# Fitting a nanobody to an oily patch on a Holospora hydrolase

The surface this nanobody covers, on a putative hydrolase from Holospora, is a patchwork of helices and loops. It is largely hydrophobic, rich in leucine, valine and phenylalanine, with a few acidic residues mixed in.

The target sequence: MNEKVCGSLKSIYAMKDYIFKASQKERARLILFHGYGANGENLAPCGEYLHQKNPNLSVIVPDGHECFEGSSDRTGRQWFSLSAFCESDLLSANGYVSTLQYAIERSARVVAKRFESYMCDSVPLILAGFSQGAALACHLGLLHMPCSAVLGFSGFYRIRTQPVYFPKFWLYHGAKDDVVPLKALEFTCQDFFAHHLSLEQWVDLDAAHNISIDGLNHASAFLERTLNRSTYTK

The starting nanobody: EVQLVESGGGVVQPGGSLRLSCAASGFTFSLYFMYWYRQAAGIERELIATIAPGGKTAYVDSVKGRFTISRDNSENTMYLQMNSLRAEDTGLYYCARSYYSPLFLDYWGQGTLVTVSS

Each step makes one or two substitutions in the template, the best design so far. All structures and changes in binding are computed by a model, not measured. Residues are numbered sequentially along each chain, without an antibody numbering scheme.

## Step 1: Y99F

The binder's Tyr99, in its third binding loop (CDR3), loses its hydroxyl. It has no reliable contacts, because the model cannot confidently place the starting design.

Predicted binding is stronger, and the variant becomes the template. It takes up a defined position, with Phe99 against the target's Pro181. A plain ring probably suits this nonpolar spot, where a hydroxyl could be costly to bury.

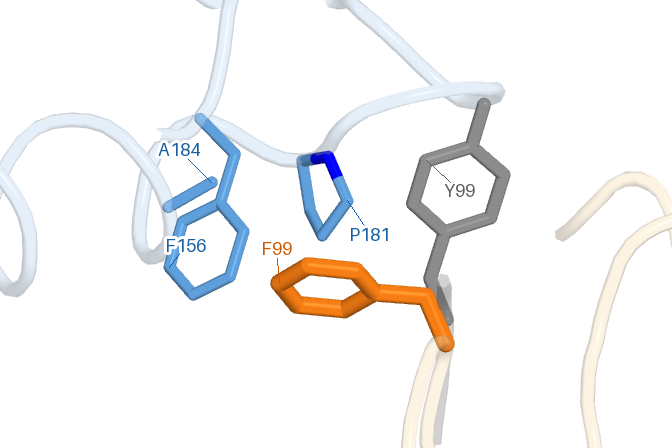
Y99F, with the old side chain in gray, the new one in orange, and the target's Phe156, Pro181 and Ala184 in blue. The close-ups each come from a single predicted structure, whose polar contacts are dashed; the text follows the consensus of the predictions, so the two can differ.

## Step 2: A52Y and Y100R

The binder's Ala52, in CDR2, rests against the target's Phe85 and Leu90. Tyr100, in CDR3, meets the target's Tyr96, Leu100 and Phe156.

The variant falls far behind in the prediction and can no longer be placed reliably. Crowding at 52 or a charge amid hydrophobic groups at 100 could each be responsible.

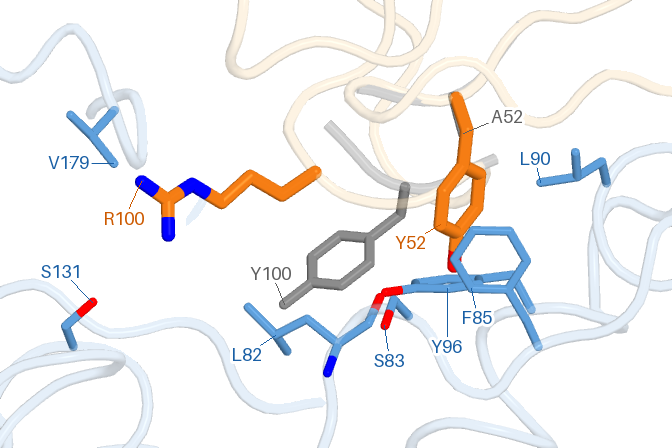
A52Y and Y100R near the target's Phe85, Leu90, Tyr96 and Val179.

## Step 3: T57N

Thr57 in CDR2 only grazes the target's Glu87 and Leu90.

With asparagine there, predicted binding is about the same, and the template stays. Asn57 grazes the same residues, and a few contacts come and go elsewhere. This side chain seems to contribute little.

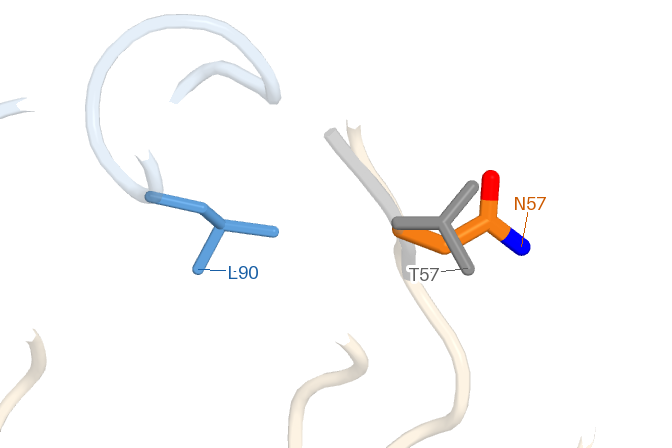
T57N beside the target's Leu90.

## Step 4: A52N

The binder's Ala52, against the target's Phe85 and Leu90, now changes alone.

By the model, this variant is far less likely to bind, and no convincing complex emerges. Asparagine, like the earlier tyrosine, is larger and more polar than alanine, which suggests a snug, oily space suited to a methyl group.

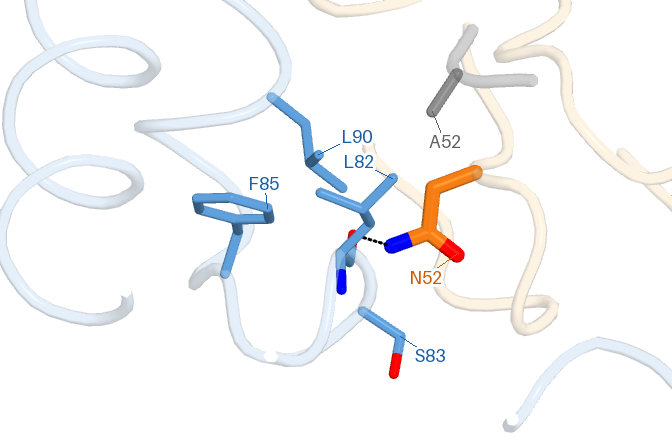
A52N among the target's Leu82, Ser83, Phe85 and Leu90.

## Step 5: A58V and F104M

Ala58 in CDR2 nestles against the target's Glu87, Leu90 and Leu91. Phe104 in CDR3 lies against the target's Phe156 and Phe187.

Predicted binding is much weaker, and the binder's placement becomes uncertain. Branched valine may not fit against the helix, or flexible methionine may be a poor stand-in for a ring among rings.

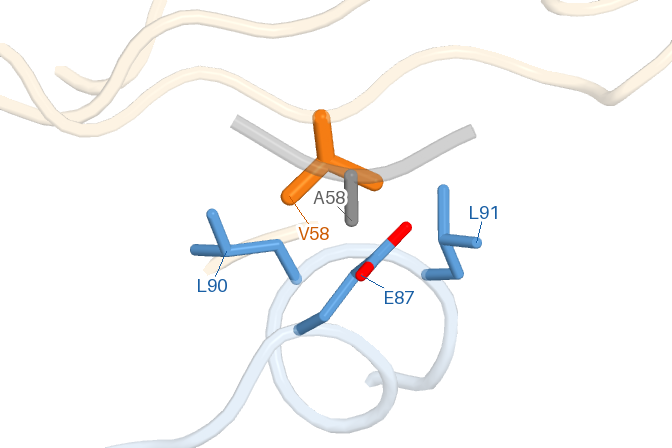
A58V facing the target's Glu87, Leu90 and Leu91.

## Step 6: F99L

Leucine replaces the binder's Phe99, the ring resting on the target's Pro181.

The variant comes out behind in the prediction, with no dependable arrangement on the target. Hydrophobicity alone appears insufficient here, perhaps because a flat aromatic face covers proline better than a branched chain does.

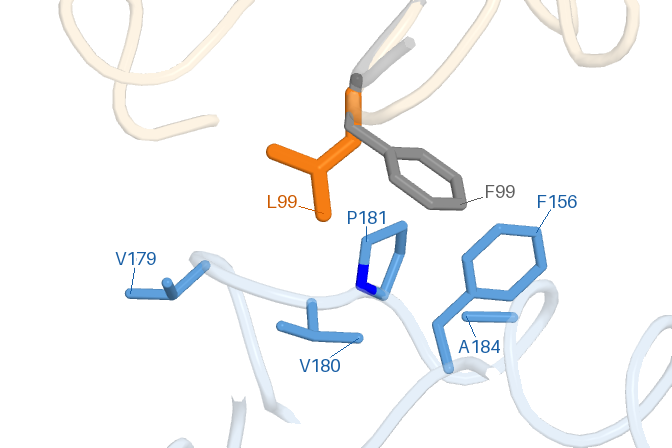
F99L near the target's Phe156, Val179, Val180 and Pro181.

## Step 7: Y35R and Y59F

Tyr35 in CDR1 brushes the target's Leu90, and Tyr59 in CDR2 just reaches the neighboring Leu91.

The model finds this variant less likely to bind and cannot settle on its position. A charged arginine beside leucine is a plausible cause, although the substitutions are not tested separately.

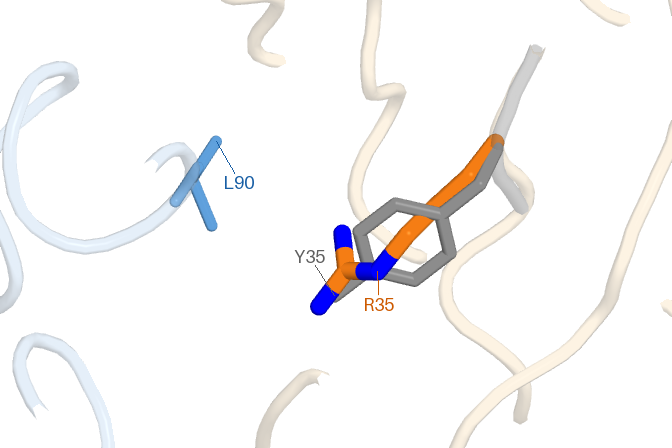
Y35R next to the target's Leu90.

## Step 8: F99Y and F104E

The binder's Phe99, on the target's Pro181, reverts to tyrosine. Its Phe104, on the target's Phe156 and Phe187, becomes glutamate.

Predicted binding weakens, leaving no trustworthy complex. Step 1 already favors phenylalanine at 99, and a negative charge against aromatic rings is probably unwelcome too.

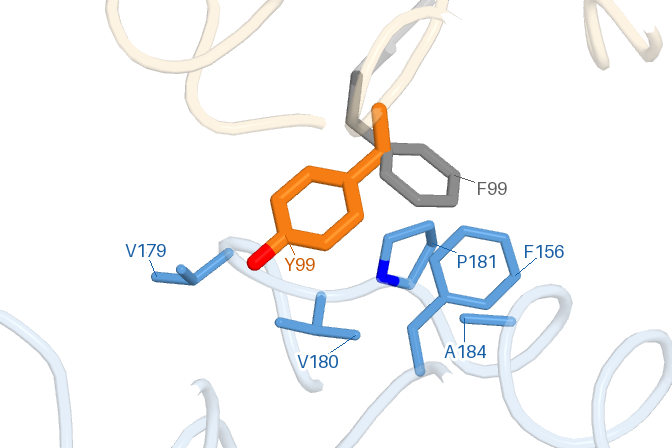
F99Y near the target's Phe156, Pro181 and Ala184.

## Step 9: Y59V

The binder's Tyr59, in light contact with the target's Leu91, shrinks to valine.

The prediction is essentially level, so the template is kept. Val59 still skims Leu91, while CDR3 reshuffles its contacts around the target's Tyr96 and Phe187. The ring at 59 looks dispensable.

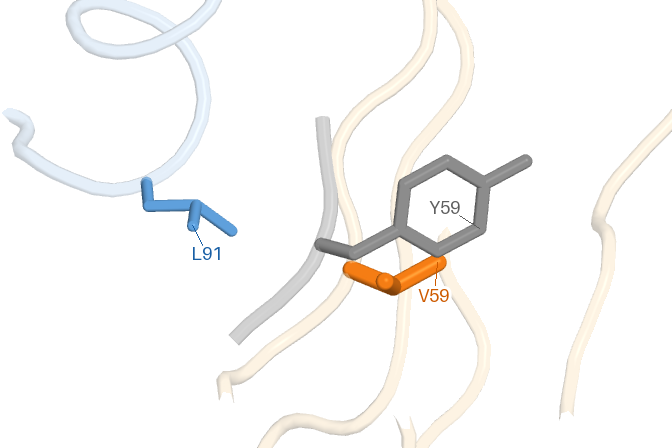
Y59V beside the target's Leu91.

## Step 10: K56Q and A58V

Lys56 in CDR2 lies along the target's Phe85 and hydrogen-bonds to its backbone. The binder's Ala58 sits against the target's Glu87, Leu90 and Leu91.

This pair is much less likely to bind, by the model, which finds no secure placement. Valine at 58 is shared with step 5, making it the natural suspect, though losing the lysine may also matter.

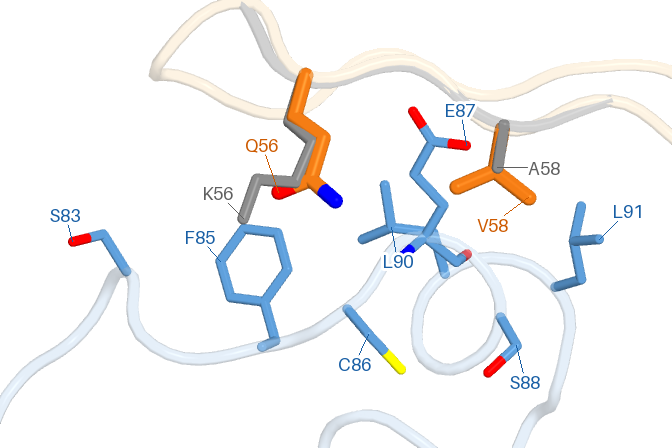
K56Q and A58V along the target's Phe85, Glu87, Leu90 and Leu91.

## Step 11: A58F

The binder's Ala58 changes alone, presenting a large ring to the target's Glu87, Leu90 and Leu91.

Predicted binding is far weaker, and the complex is poorly defined. Both phenylalanine and valine are hydrophobic, so the likely problem is size: extra bulk would hold CDR2 away from the helix.

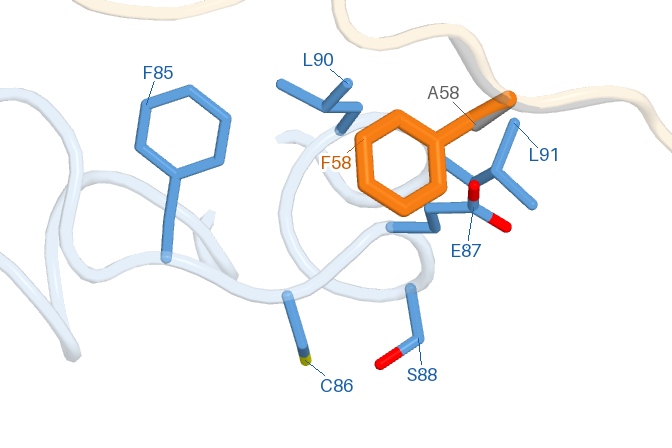
A58F facing the target's Glu87, Leu90 and Leu91.

## Step 12: K56R and S101G

The binder's Lys56 touches the target's Phe85 and hydrogen-bonds to its backbone. Ser101 in CDR3 rests on the target's Ala93.

The variant comes out ahead in the prediction and becomes the template. Arg56 keeps the hydrogen bond but now leans on the target's Cys86 and Leu90, while Gly101 grazes the target's Tyr96.

The whole binder shifts. Its Tyr35 and Arg97 gain hydrogen bonds to the backbone of the target's Leu90 and Asp178, respectively. Its Phe99 trades the target's Pro181 for Leu82, and its Ala52 leaves the target's Phe85. Arginine's reach, glycine's flexibility or both may permit this new seating.

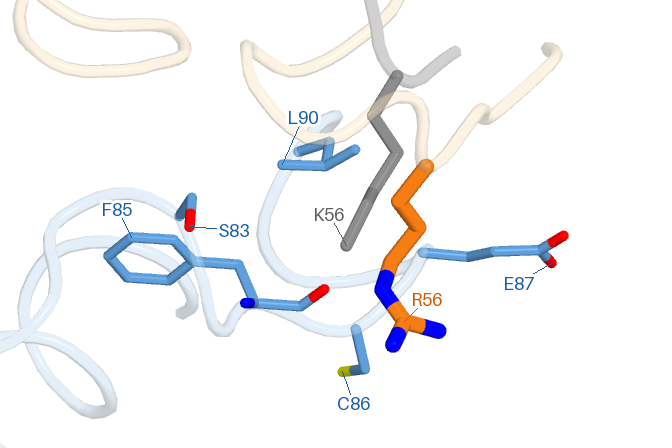
K56R with the target's Phe85, Cys86 and Leu90.

## Step 13: G101L and D106P

In CDR3, Gly101 and Asp106 make only glancing contact with the target's Tyr96 and Asp178, respectively.

Predicted binding is weaker. Leu101 still only brushes Tyr96, and Pro106 finds no lasting partner. Despite gains elsewhere, the binder's Tyr35 loses its hydrogen bond, and its Pro102 leaves the target's Leu90 and Ser92. Both substitutions restrict the backbone and may distort the loop.

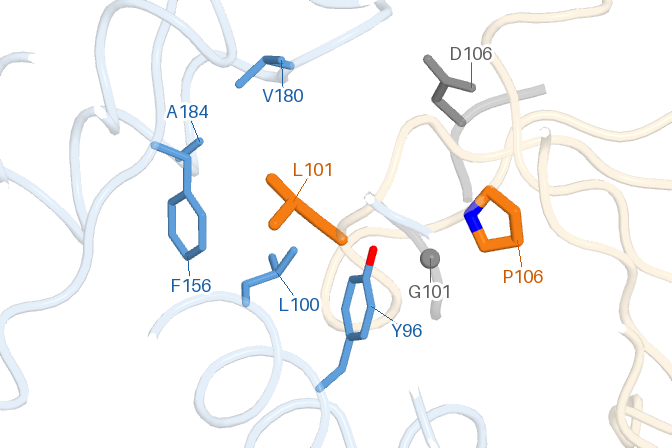
G101L and D106P, shown with the target's Tyr96, Phe156 and Val180.

## Step 14: Y35M and Y100L

The binder's Tyr35 hydrogen-bonds to the backbone of the target's Leu90. Its Tyr100 spans the target's Tyr96, Leu100, Phe156 and Val180.

The variant trails the template in the prediction. Met35 makes no consistent contact, and the new leucine retains only Phe156. The binder shifts, forming other hydrogen bonds but losing the one from its Arg97. Removing either the hydroxyl at 35 or the broad ring at 100 could explain the decline.

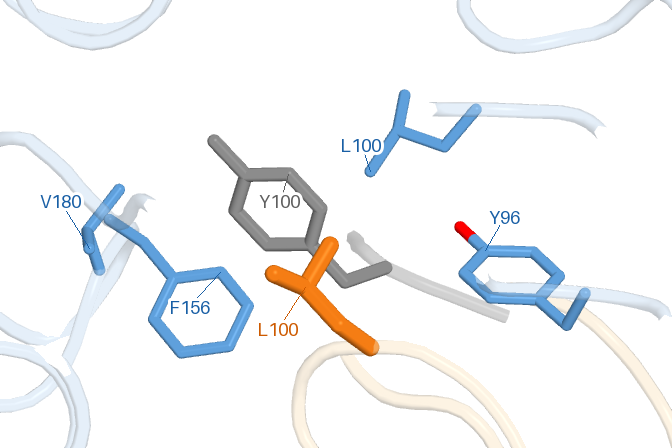
Y100L among the target's Tyr96, Leu100, Phe156 and Val180.

## Step 15: Y100R and L103Y

The binder's Tyr100 occupies that same hydrophobic cluster. Leu103, also in CDR3, contacts the target's Ala93, Tyr96, Val97 and Phe156.

By the model, binding is less likely. Of their target partners, Arg100 keeps Tyr96 and Phe156, and Tyr103 only Ala93. The binder again shifts and loses its Arg97 hydrogen bond. These more polar side chains probably fit the oily surface less well.

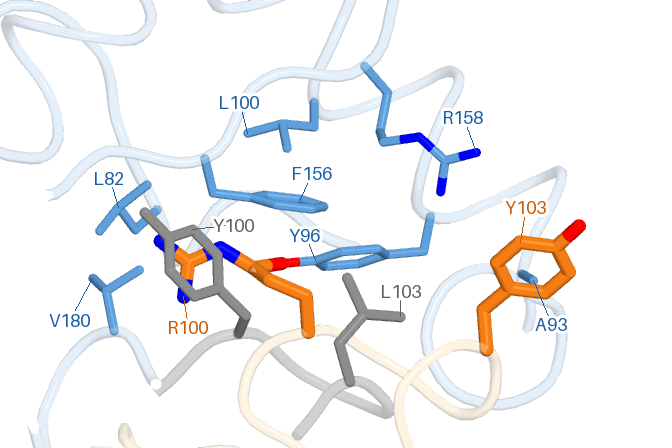
Y100R and L103Y near the target's Ala93, Tyr96 and Phe156.

## Step 16: Y32T and Y100F

Tyr32 in CDR1 skims the target's Asp178 and Val179. The binder's Tyr100 lies against the target's Tyr96, Leu100, Phe156 and Val180.

Predicted binding strengthens, and both substitutions enter the template. Phe100 keeps all those partners except Leu100, while Thr32 has no stable contact. The binder's Tyr107 reaches the target's Asp178, and its Phe99 leaves the target's Leu82. A ring without a hydroxyl may suit the cluster, or trimming residue 32 may make room near Asp178.

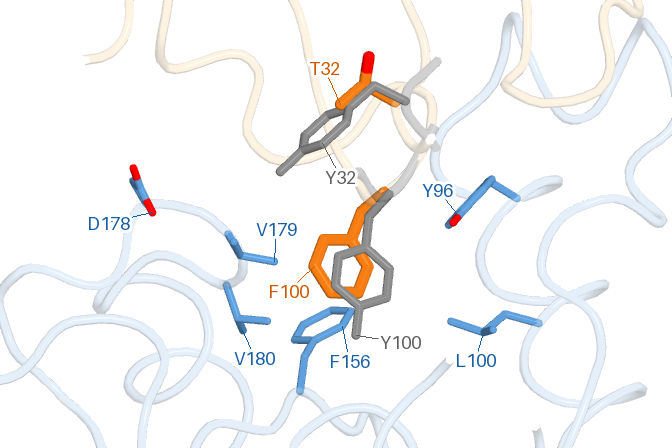
Y32T and Y100F with the target's Tyr96, Phe156, Asp178 and Val180.

## Step 17: F104L

Leucine replaces the binder's Phe104, which bridges the target's Phe156, Pro181, Ala184 and Phe187.

The variant comes out behind in the prediction and is set aside. Leu104 keeps Ala184 and Phe187 and adds the target's Lys183, but loses Phe156 and Pro181. It apparently cannot span the site as the ring does.

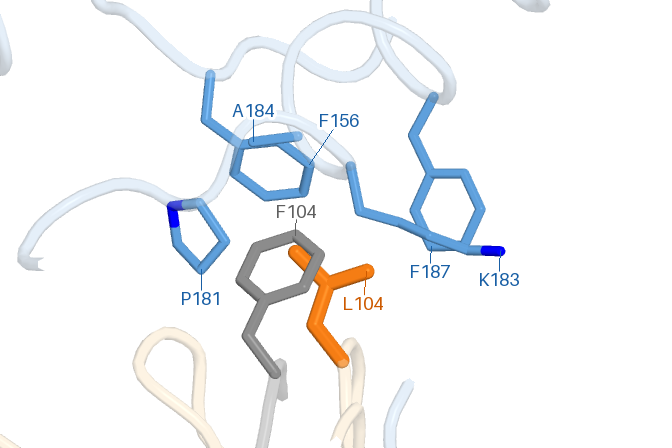
F104L among the target's Phe156, Pro181, Lys183, Ala184 and Phe187.

## The final design: Y32T, K56R, Y99F, Y100F and S101G

The template from step 16 is the best overall. Its predicted binding is far stronger than that of the starting nanobody, although the model is only moderately confident in the interface.

The final sequence: EVQLVESGGGVVQPGGSLRLSCAASGFTFSLTFMYWYRQAAGIERELIATIAPGGRTAYVDSVKGRFTISRDNSENTMYLQMNSLRAEDTGLYYCARSFFGPLFLDYWGQGTLVTVSS

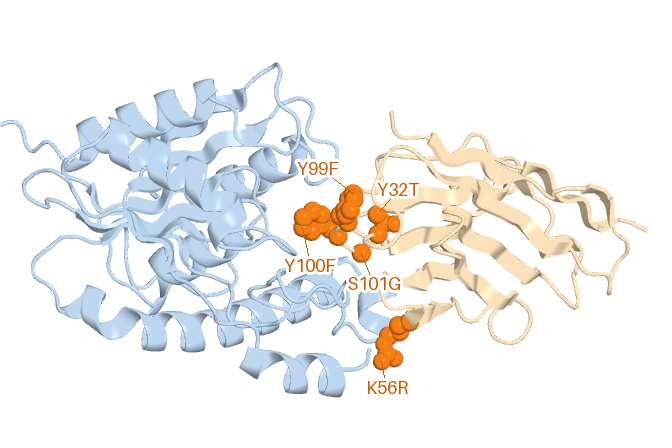
The final complex, with the target in pale blue, the binder in pale orange and the substituted side chains as orange spheres.

## What this target wants

The predictions favor a hydrophobic CDR3, with phenylalanines at 99, 100 and 104, alongside Pro102 and Leu103, covering the surface around the target's Tyr96, Phe156, Val179 and Phe187. They also favor small alanines at binder positions 52 and 58, close against the target's Leu90.

The modelled hydrogen bonds run from the binder's Tyr35, Arg56 and Arg97 to the target's backbone. Arg56 with Gly101, and Thr32 with Phe100, are supported only as pairs, while binder positions 57 and 59 appear tolerant.

The predictions argue against adding bulk at 52 or 58, trading the CDR3 rings for leucine, placing charges against the oily patch and, more tentatively, stiffening CDR3.